The target is a PIN domain-containing protein from Verrucomicrobiales, possibly one domain of a longer chain, and the starting design is a helical minibinder of 66 residues. All structures and binding effects described here are predicted by computation, not measured.

Target sequence: MFVILDTNHYREMLLGTPLGDGLTARMQEREADVFTSIVTVQEITQGWTSEINRRKSGRDQIKAYAQFENAIHDFADITILPFDQEAAEEFHRLEKLRIRIGTMDLKIAAIASSHDALLLSRNLVDFQQVPGLRVENWLD

Starting design: MSEEAREFLEELLEIADRYARNKHVRLIREALLHYRRHDSATIAELRRLQEKLERYVREAIEEEAR

Modelled complex:
Amino acid sequence: MFVILDTNHYREMLLGTPLGDGLTARMQEREADVFTSIVTVQEITQGWTSEINRRKSGRDQIKAYAQFENAIHDFADITILPFDQEAAEEFHRLEKLRIRIGTMDLKIAAIASSHDALLLSRNLVDFQQVPGLRVENWLD
Amino acid sequence: MSEEAREFLEELLEIADRYARNKHVRLIREALLHYRRHDSATIAELRRLQEKLERYVREAIEEEAR
Repeated sequence: MFVILDTNHYREMLLGTPLGDGLTARMQEREADVFTSIVTVQEITQGWTSEINRRKSGRDQIKAYAQFENAIHDFADITILPFDQEAAEEFHRLEKLRIRIGTMDLKIAAIASSHDALLLSRNLVDFQQVPGLRVENWLD
Repeated sequence: MSEEAREFLEELLEIADRYARNKHVRLIREALLHYRRHDSATIAELRRLQEKLERYVREAIEEEAR
């Protein structure tokens, strides 16, 4: 089966927390092929640029830049799904439904739906509003 | 990545490209492109993807025959 990780699932898996270990075990049991989306990469990147910008001096930014560099290298270990023509068309279709979730979440939903993949997210309240989207929470 | 693995990967990409109209074949294609970009696949990983690719190619052909 094919699973797409949101930010929370990706981070727990990457850090090997107790929840992340449970997630990894479930993915192995299901023989899952594991992906993330370019929109999740965008979210993580924005988080680090915001952390850097909160620092007032370059000396205070050394650690944040190092952590950002590590995050960039970590992306090499997962297949990142693009926001391609099929995703853009699905996104346009979903926009017409006027679903009240954030634009980045709707793009994640469009990528997942364009591949008929299972989205893993804790945010079931928002994603369950998207008709035809398969979403589950494997962390809780 | 070994030369053997690289040759095998390119063969799988050719098949995935041919059947890329199928949603699941496109996912396997993205995984193969990831391995190529990072020069990182083992033969075992590629054989696992081959099994999945063959399954979804077979399903795509059967669906079109209906």

The binder lays its second helix across the target. Its Leu27 sits among target Phe2, Phe35, Leu81 and His115, with Ile28 and Ala31 alongside. Toward one end of the helix, binder Lys23, His24 and Arg26 meet the target around Ser114, His115 and Asp116. Toward the other, binder His34 and His38 rest on the stretch from target Ala76 to Thr79. From the third helix, Arg48 and Lys52 form salt bridges with target Asp33, and Tyr56 lies against target Phe2.

Each trial alters the parent, meaning the best design so far, and is compared with it. The starting design is the first parent.

## Trial 1: Ile28Tyr

Binder Ile28, on the second helix, packs against target Phe2. With tyrosine in its place, the design is predicted to bind far more weakly. The model cannot place this variant on the target with confidence, so there are no new contacts to explain the result. The parent is retained.

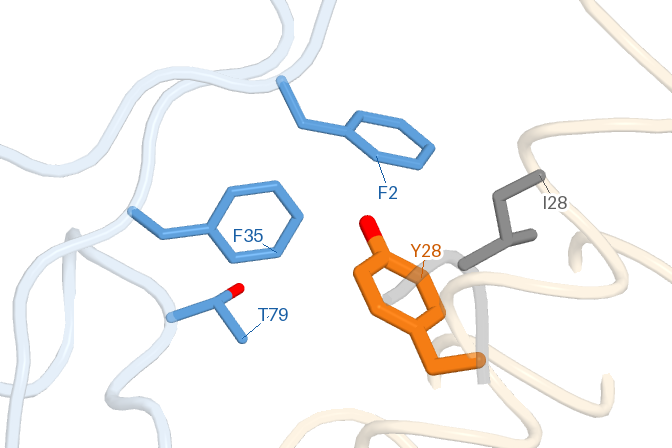
Ile28Tyr near target Phe2, Phe35 and Thr79, with the old side chain in gray, the new one in orange and target residues in blue. Throughout, dashed lines are the polar contacts of just the one model drawn; the text follows the consensus of the predictions, so the two can differ.

## Trial 2: Leu27Glu

Glutamate replaces binder Leu27, which nestles among target Phe2, Phe35, Leu81 and His115. The result is a large predicted loss, with no reliable bound arrangement. A carboxylate is costly to strip of water, and this mostly nonpolar patch probably offers little in return. Leucine stays.

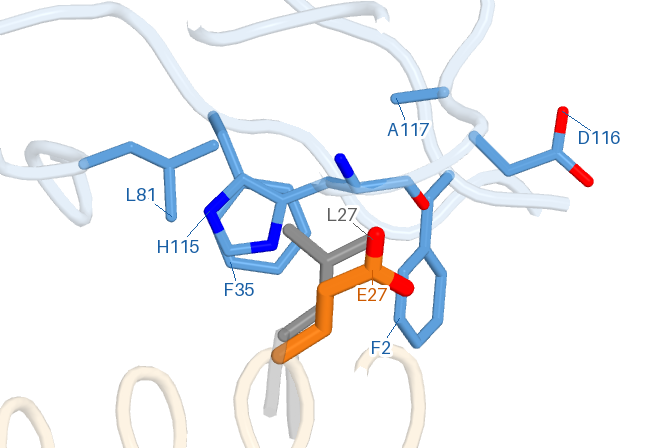
Leu27Glu with target Phe2, Phe35, Leu81 and His115.

## Trial 3: Ala31Lys and His34Asn

Binder Ala31 touches target Phe35, while binder His34 packs on target Ile78 and Thr79 and hydrogen-bonds to the backbone of Ala76 and Ile78. With lysine at 31 and asparagine at 34, predicted binding is essentially unchanged.

Lys31 reaches target Asp33, Phe35 and Thr79 and bonds to the backbone of Val34, whereas Asn34 keeps only the contact with Thr79. A gain at one position may offset a loss at the other, but the pair cannot show this. Neither is kept.

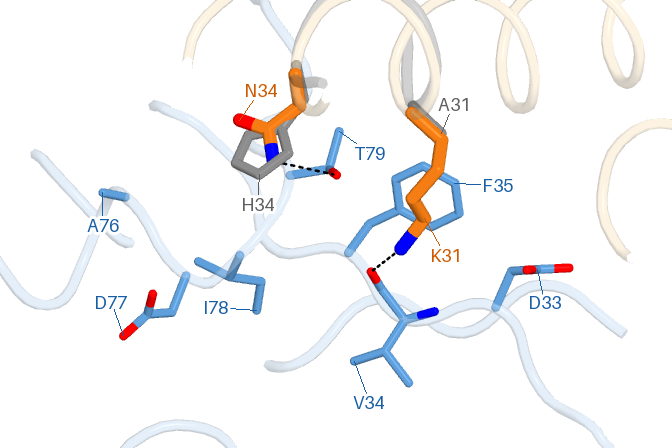
Ala31Lys and His34Asn with target Asp33, Val34, Phe35, Ala76, Ile78 and Thr79.

## Trial 4: Arg26Phe

Binder Arg26 lies against target Glu86 and hydrogen-bonds to the backbone of Ser114. Substituting phenylalanine leaves computed binding about level. The ring settles on target Pro82 and His115, so new packing may compensate for the lost polar contact. The parent stands.

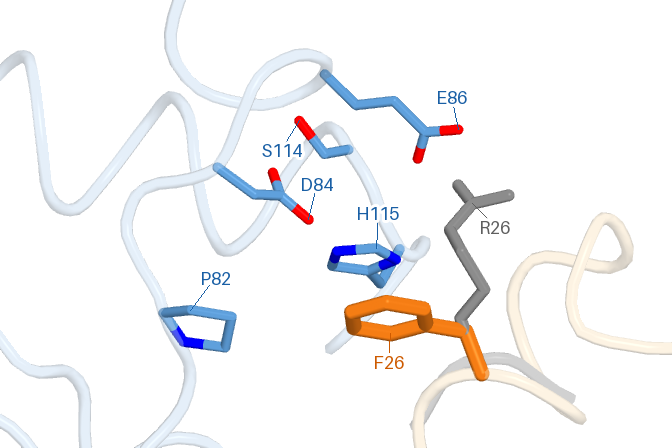
Arg26Phe with target Pro82, Glu86, Ser114 and His115.

## Trial 5: Tyr56Trp

On the third helix, binder Tyr56 rests on target Phe2 and is changed to tryptophan. Predicted binding hardly moves. The larger ring meets the same Phe2 and finds no further partner, which suggests that either aromatic will serve. Tyrosine remains.

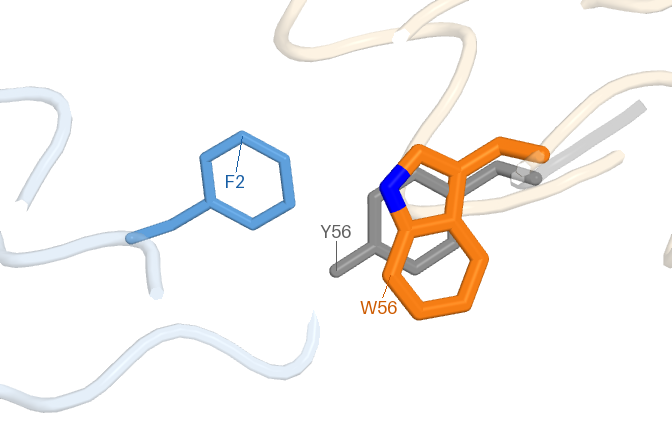
Tyr56Trp beside target Phe2.

## Trial 6: Leu49Gln

Binder Leu49, also on the third helix, only grazes target Asp33. With glutamine there, the modelled interface is neither better nor worse. The new side chain is just as peripheral, which probably explains why its polarity matters so little. The substitution is not adopted.

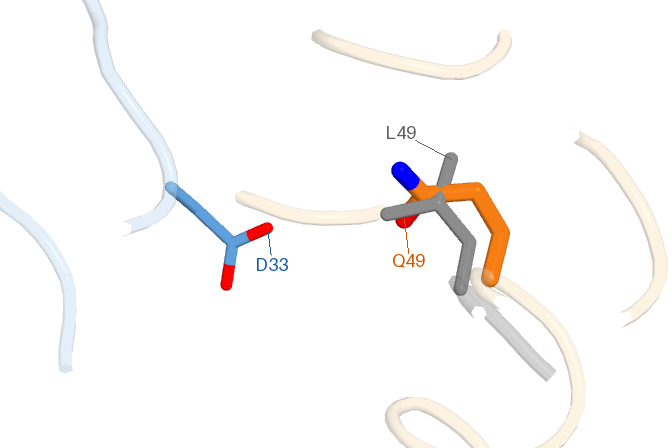
Leu49Gln beside target Asp33.

## Trial 7: Ile28Val and His34Asn

Valine shortens binder Ile28, which contacts target Phe2, and asparagine replaces binder His34, which bonds to the backbone of target Ala76 and Ile78. Computed binding goes down, and the variant's position on the target is uncertain. Trimming both side chains may remove too much contact, though the blame cannot be divided between them. Both are dropped.

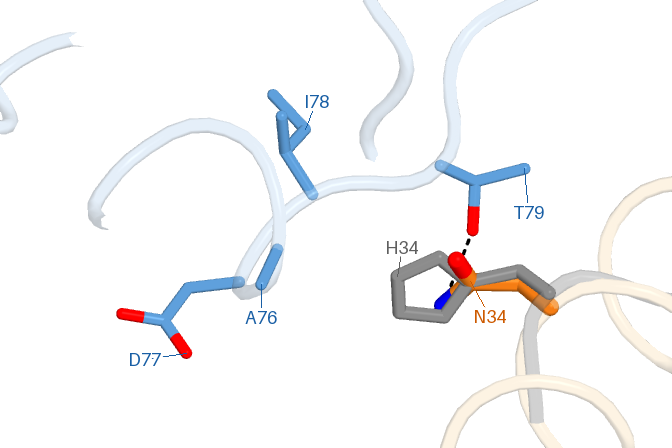
His34Asn, one of the trial's substitutions, with target Ala76, Asp77, Ile78 and Thr79.

## Trial 8: Arg26His and Leu49Asn

Binder Arg26, which meets target Glu86 and Ser114, becomes histidine, and binder Leu49, at the fringe of target Asp33, becomes asparagine. Predicted binding is reduced, and no dependable complex emerges. Each position has tolerated a different substitution, and without contacts to inspect, the cause is unclear. The parent is unchanged.

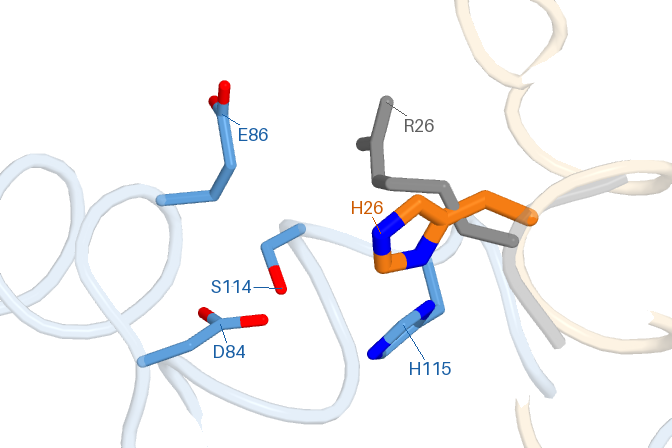
Arg26His, one of the trial's substitutions, with target Asp84, Glu86, Ser114 and His115.

## Trial 9: Glu30Trp and Lys52Phe

Binder Glu30 packs on target Leu81 and Pro82, close to the like charge of Asp84. Binder Lys52 forms a salt bridge with target Asp33 and bonds to the backbone of Glu31. With tryptophan at 30 and phenylalanine at 52, the modelled interface deteriorates.

Trp30 still covers Leu81 and Pro82, but Phe52 gives up the polar contacts and lies on target Phe2. Binder His24 also loses its hold on target Phe2 and Asp116. These losses may account for the result, although neither substitution is tested alone. The pair is discarded.

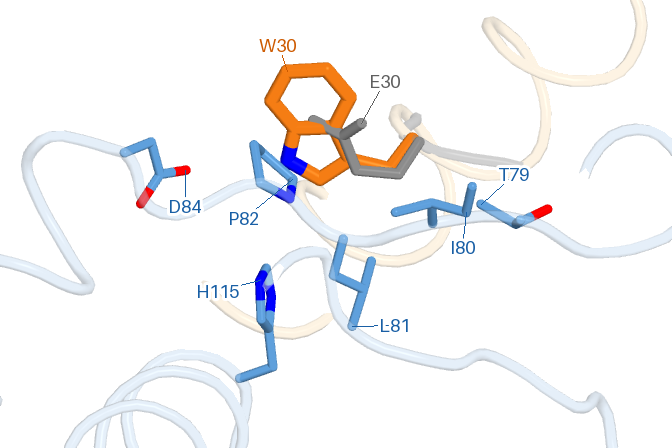
Glu30Trp, one of the trial's substitutions, with target Leu81, Pro82, Asp84 and His115.

## Trial 10: Glu30Tyr

Tyrosine replaces binder Glu30, which sits on target Leu81 and Pro82 with its charge near Asp84. The design is predicted to bind far more tightly.

Tyr30 keeps that packing, extends it to target His115 and hydrogen-bonds to Asp84. The likely benefit is that a ring now covers the nonpolar surface while a hydroxyl turns a repulsive neighbor into a partner. Binder His24 loses its bond to the backbone of target Asp116, apparently at little cost. This variant becomes the parent.

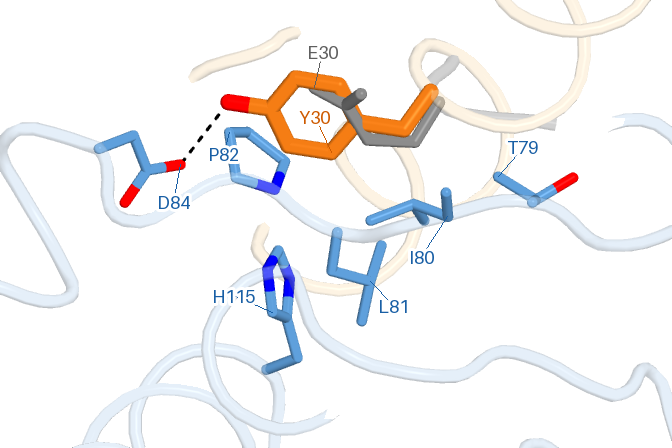
Glu30Tyr with target Leu81, Pro82, Asp84 and His115.

## Trial 11: His24Ala

In this parent, binder His24 packs on target Phe2 and hydrogen-bonds to the backbone of His115. When it is cut back to alanine, computed binding goes down sharply and the model finds no convincing placement. A methyl group can supply neither the ring's packing nor its hydrogen bond, which suggests that His24 helps seat this end of the helix. Histidine is retained.

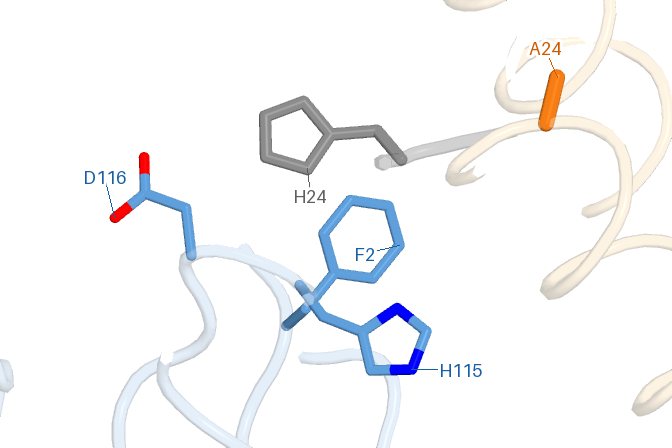
His24Ala, overlaid on the parent's pose, with target Phe2, His115 and Asp116.

## Trial 12: His34Asp

Binder His34, which packs on target Ile78 and Thr79 and bonds to the backbone of Ala76 and Ile78, becomes aspartate. This brings a predicted loss. Asp34 touches and hydrogen-bonds to target Thr79, but the backbone bonds are gone. Aspartate is shorter and normally cannot donate a hydrogen bond, so it probably cannot engage that backbone as histidine does. The parent stays.

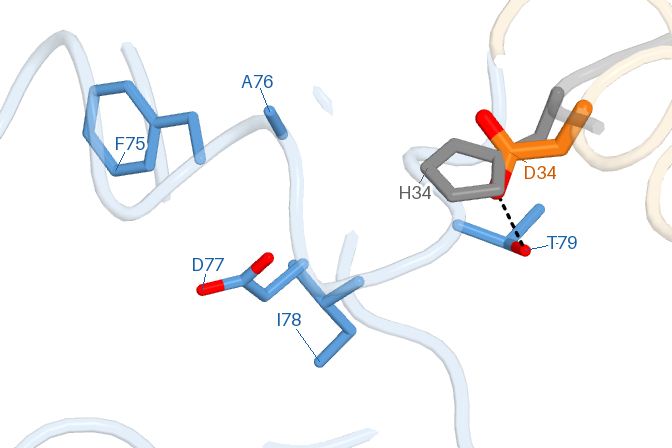
His34Asp with target Ala76, Asp77, Ile78 and Thr79.

## Trial 13: His34Met

The same binder His34, bonded to the backbone of target Ala76 and Ile78, is now exchanged for methionine. The variant is predicted to bind more weakly. Met34 rests on target Thr79 alone, suggesting that nonpolar length is no replacement for a ring that both packs and hydrogen-bonds. His34 is kept.

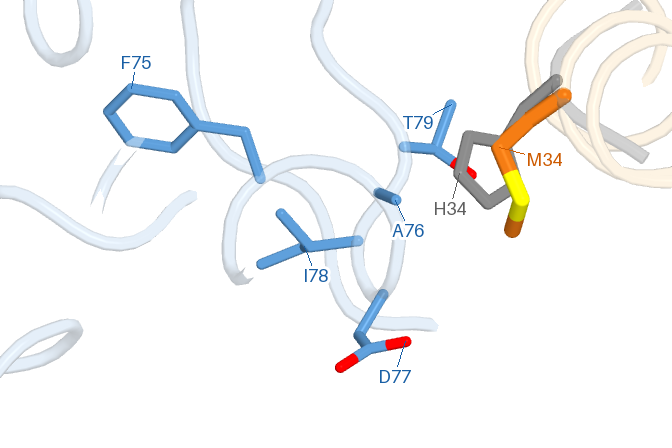
His34Met with target Ala76, Asp77, Ile78 and Thr79.

## Trial 14: Lys52Arg

Binder Lys52 lies against target Asp33 and forms a salt bridge with it. With arginine, predicted binding is much the same. Arg52 preserves the bridge and bonds to the backbone of target Glu31, so either positive side chain seems adequate. Lysine is carried on.

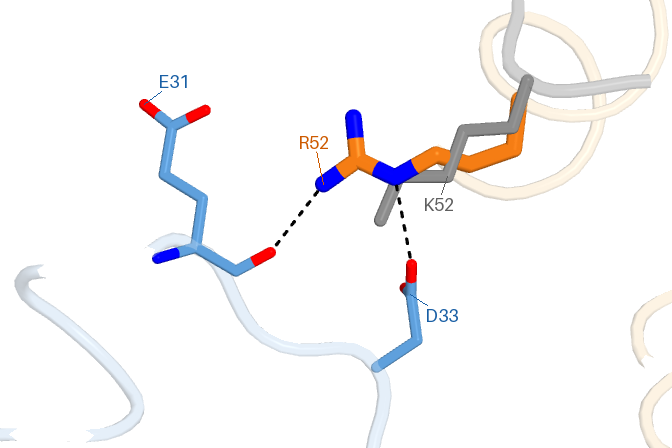
Lys52Arg with target Glu31 and Asp33.

## Trial 15: Arg26Lys and Ile28Tyr

Lysine replaces binder Arg26, which contacts target Glu86 and the backbone of Ser114, and tyrosine replaces binder Ile28, which packs on target Phe2. Predicted binding is improved.

Lys26 forms salt bridges with target Asp84 and Glu86 and leans on His115. Tyr28 keeps the Phe2 contact while touching and hydrogen-bonding to target Asp33, and binder Ala31 draws back from target Phe35. Both new side chains suit their acidic neighbors, but neither can be credited alone.

Ile28Tyr by itself gave a large predicted loss in the starting design. Its effect therefore seems to depend on context, perhaps on Tyr30 or Lys26 steadying the helix on the target. Both substitutions enter the parent.

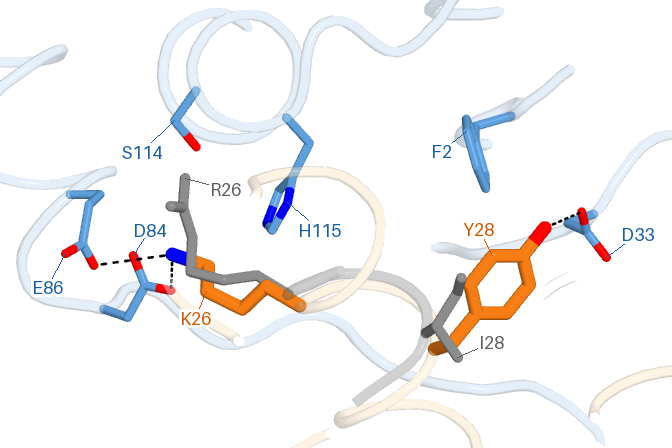
Arg26Lys and Ile28Tyr with target Phe2, Asp33, Asp84, Glu86, Ser114 and His115.

## Trial 16: Ala31Met

Binder Ala31 now makes only glancing contact with target Phe35 and Thr79. With methionine there, computed binding goes up. Met31 packs against target Asp33 and Phe35, and its flexible chain probably fills space that alanine leaves empty. The variant takes over as the parent.

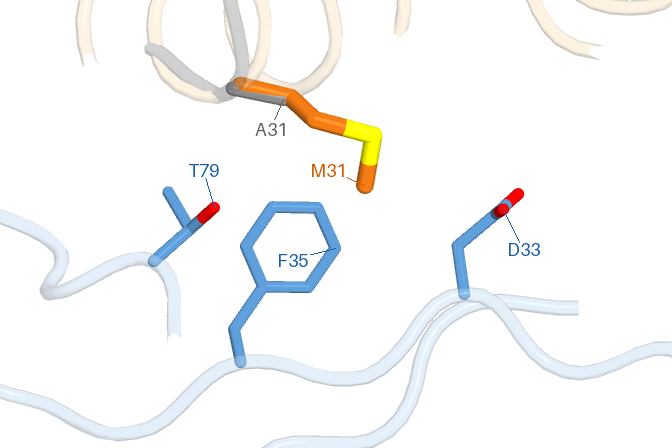
Ala31Met with target Asp33, Phe35 and Thr79.

## Trial 17: His24Arg and Tyr30Met

Arginine replaces binder His24, which contacts target Phe2 and the His115 backbone. Methionine replaces binder Tyr30, which covers target Leu81, Pro82 and His115 and bonds to Asp84. Together they produce a predicted loss.

Arg24 keeps histidine's contacts and adds a salt bridge and a backbone hydrogen bond with target Asp116, but it approaches the positive Arg134. Met30 preserves the packing without the bond to Asp84. Elsewhere, binder Lys23 lets go of target His115, and binder Met31 shifts from target Asp33 toward Thr79. The repulsion and lost bonds may outweigh the additions, though the two substitutions cannot be separated. Neither is carried forward.

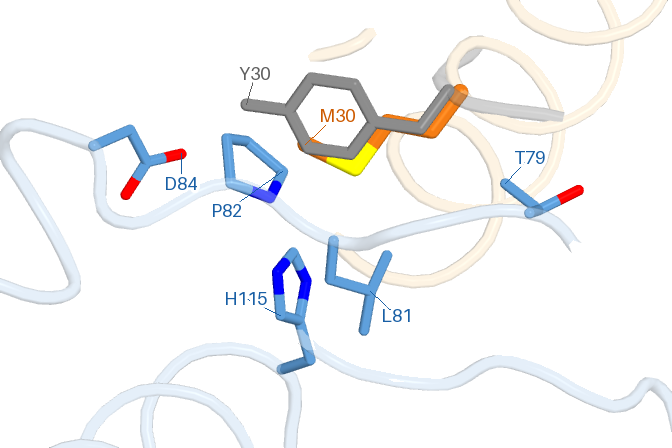
Tyr30Met, one of the trial's substitutions, with target Leu81, Pro82, Asp84 and His115.

## Trial 18: Met31Phe

Binder Met31, packed against target Asp33 and Phe35, becomes phenylalanine. The modelled interface deteriorates greatly. Phe31 touches the same residues and also target Thr79, so the contacts alone do not explain the result. A rigid ring may fit poorly where a flexible chain can adapt. Methionine stays.

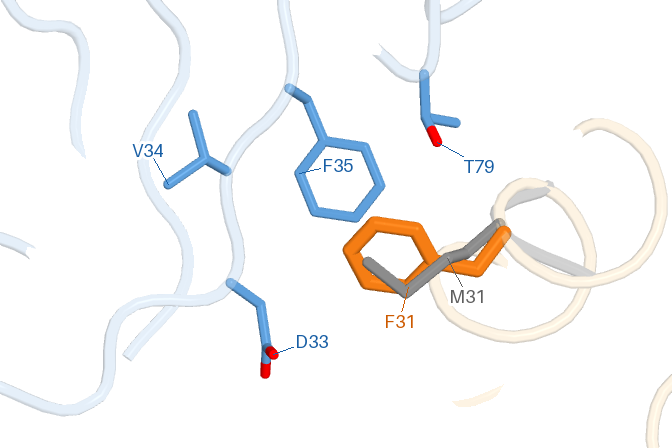
Met31Phe with target Asp33, Val34, Phe35 and Thr79.

## The final design

The best design is the one from trial 16, carrying Arg26Lys, Ile28Tyr, Glu30Tyr and Ala31Met. It is predicted to bind far more tightly than the starting design, and its interface is modelled with confidence.

Final sequence: MSEEAREFLEELLEIADRYARNKHVKLYRYMLLHYRRHDSATIAELRRLQEKLERYVREAIEEEAR

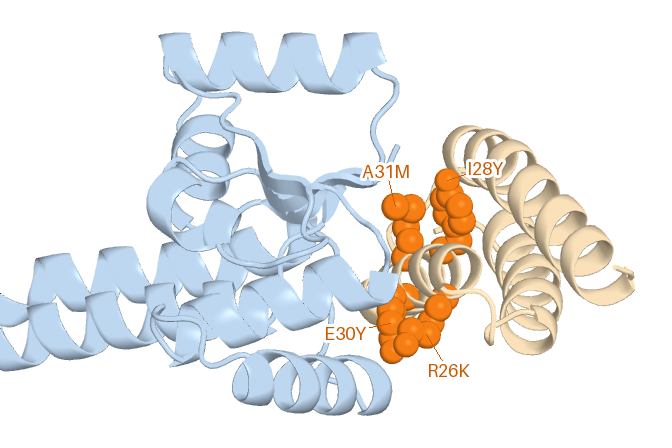
The whole final complex, with the target in pale blue, the binder in pale orange and side chains that differ from the start as orange spheres.

## What this target wants from a binder

The predictions favor a helix with a nonpolar center and polar contacts around it. At the center, they favor binder Leu27 among target Phe2, Phe35, Leu81 and His115, and flexible Met31 against Phe35 and Asp33. On either side they favor histidines, at binder positions 24 and 34, which both pack on the target and hydrogen-bond to its backbone.

The target's acidic residues appear to want hydrogen-bond donors or positive charges. The clearest case is binder Tyr30, which covers target Leu81 and Pro82 while bonding to Asp84. Binder Lys26, facing target Asp84 and Glu86, and Tyr28, facing Asp33, are favored as a pair with Tyr30 already present. On the third helix, lysine or arginine serves at 52, either tyrosine or tryptophan serves at 56, and position 49 accepts glutamine.

The predictions argue against glutamate at binder position 27 or 30, alanine at 24, aspartate or methionine at 34, and phenylalanine at 31. They also caution against moving a substitution between designs unchecked, since tyrosine at 28 is strongly disfavored in the starting design yet belongs to the best one.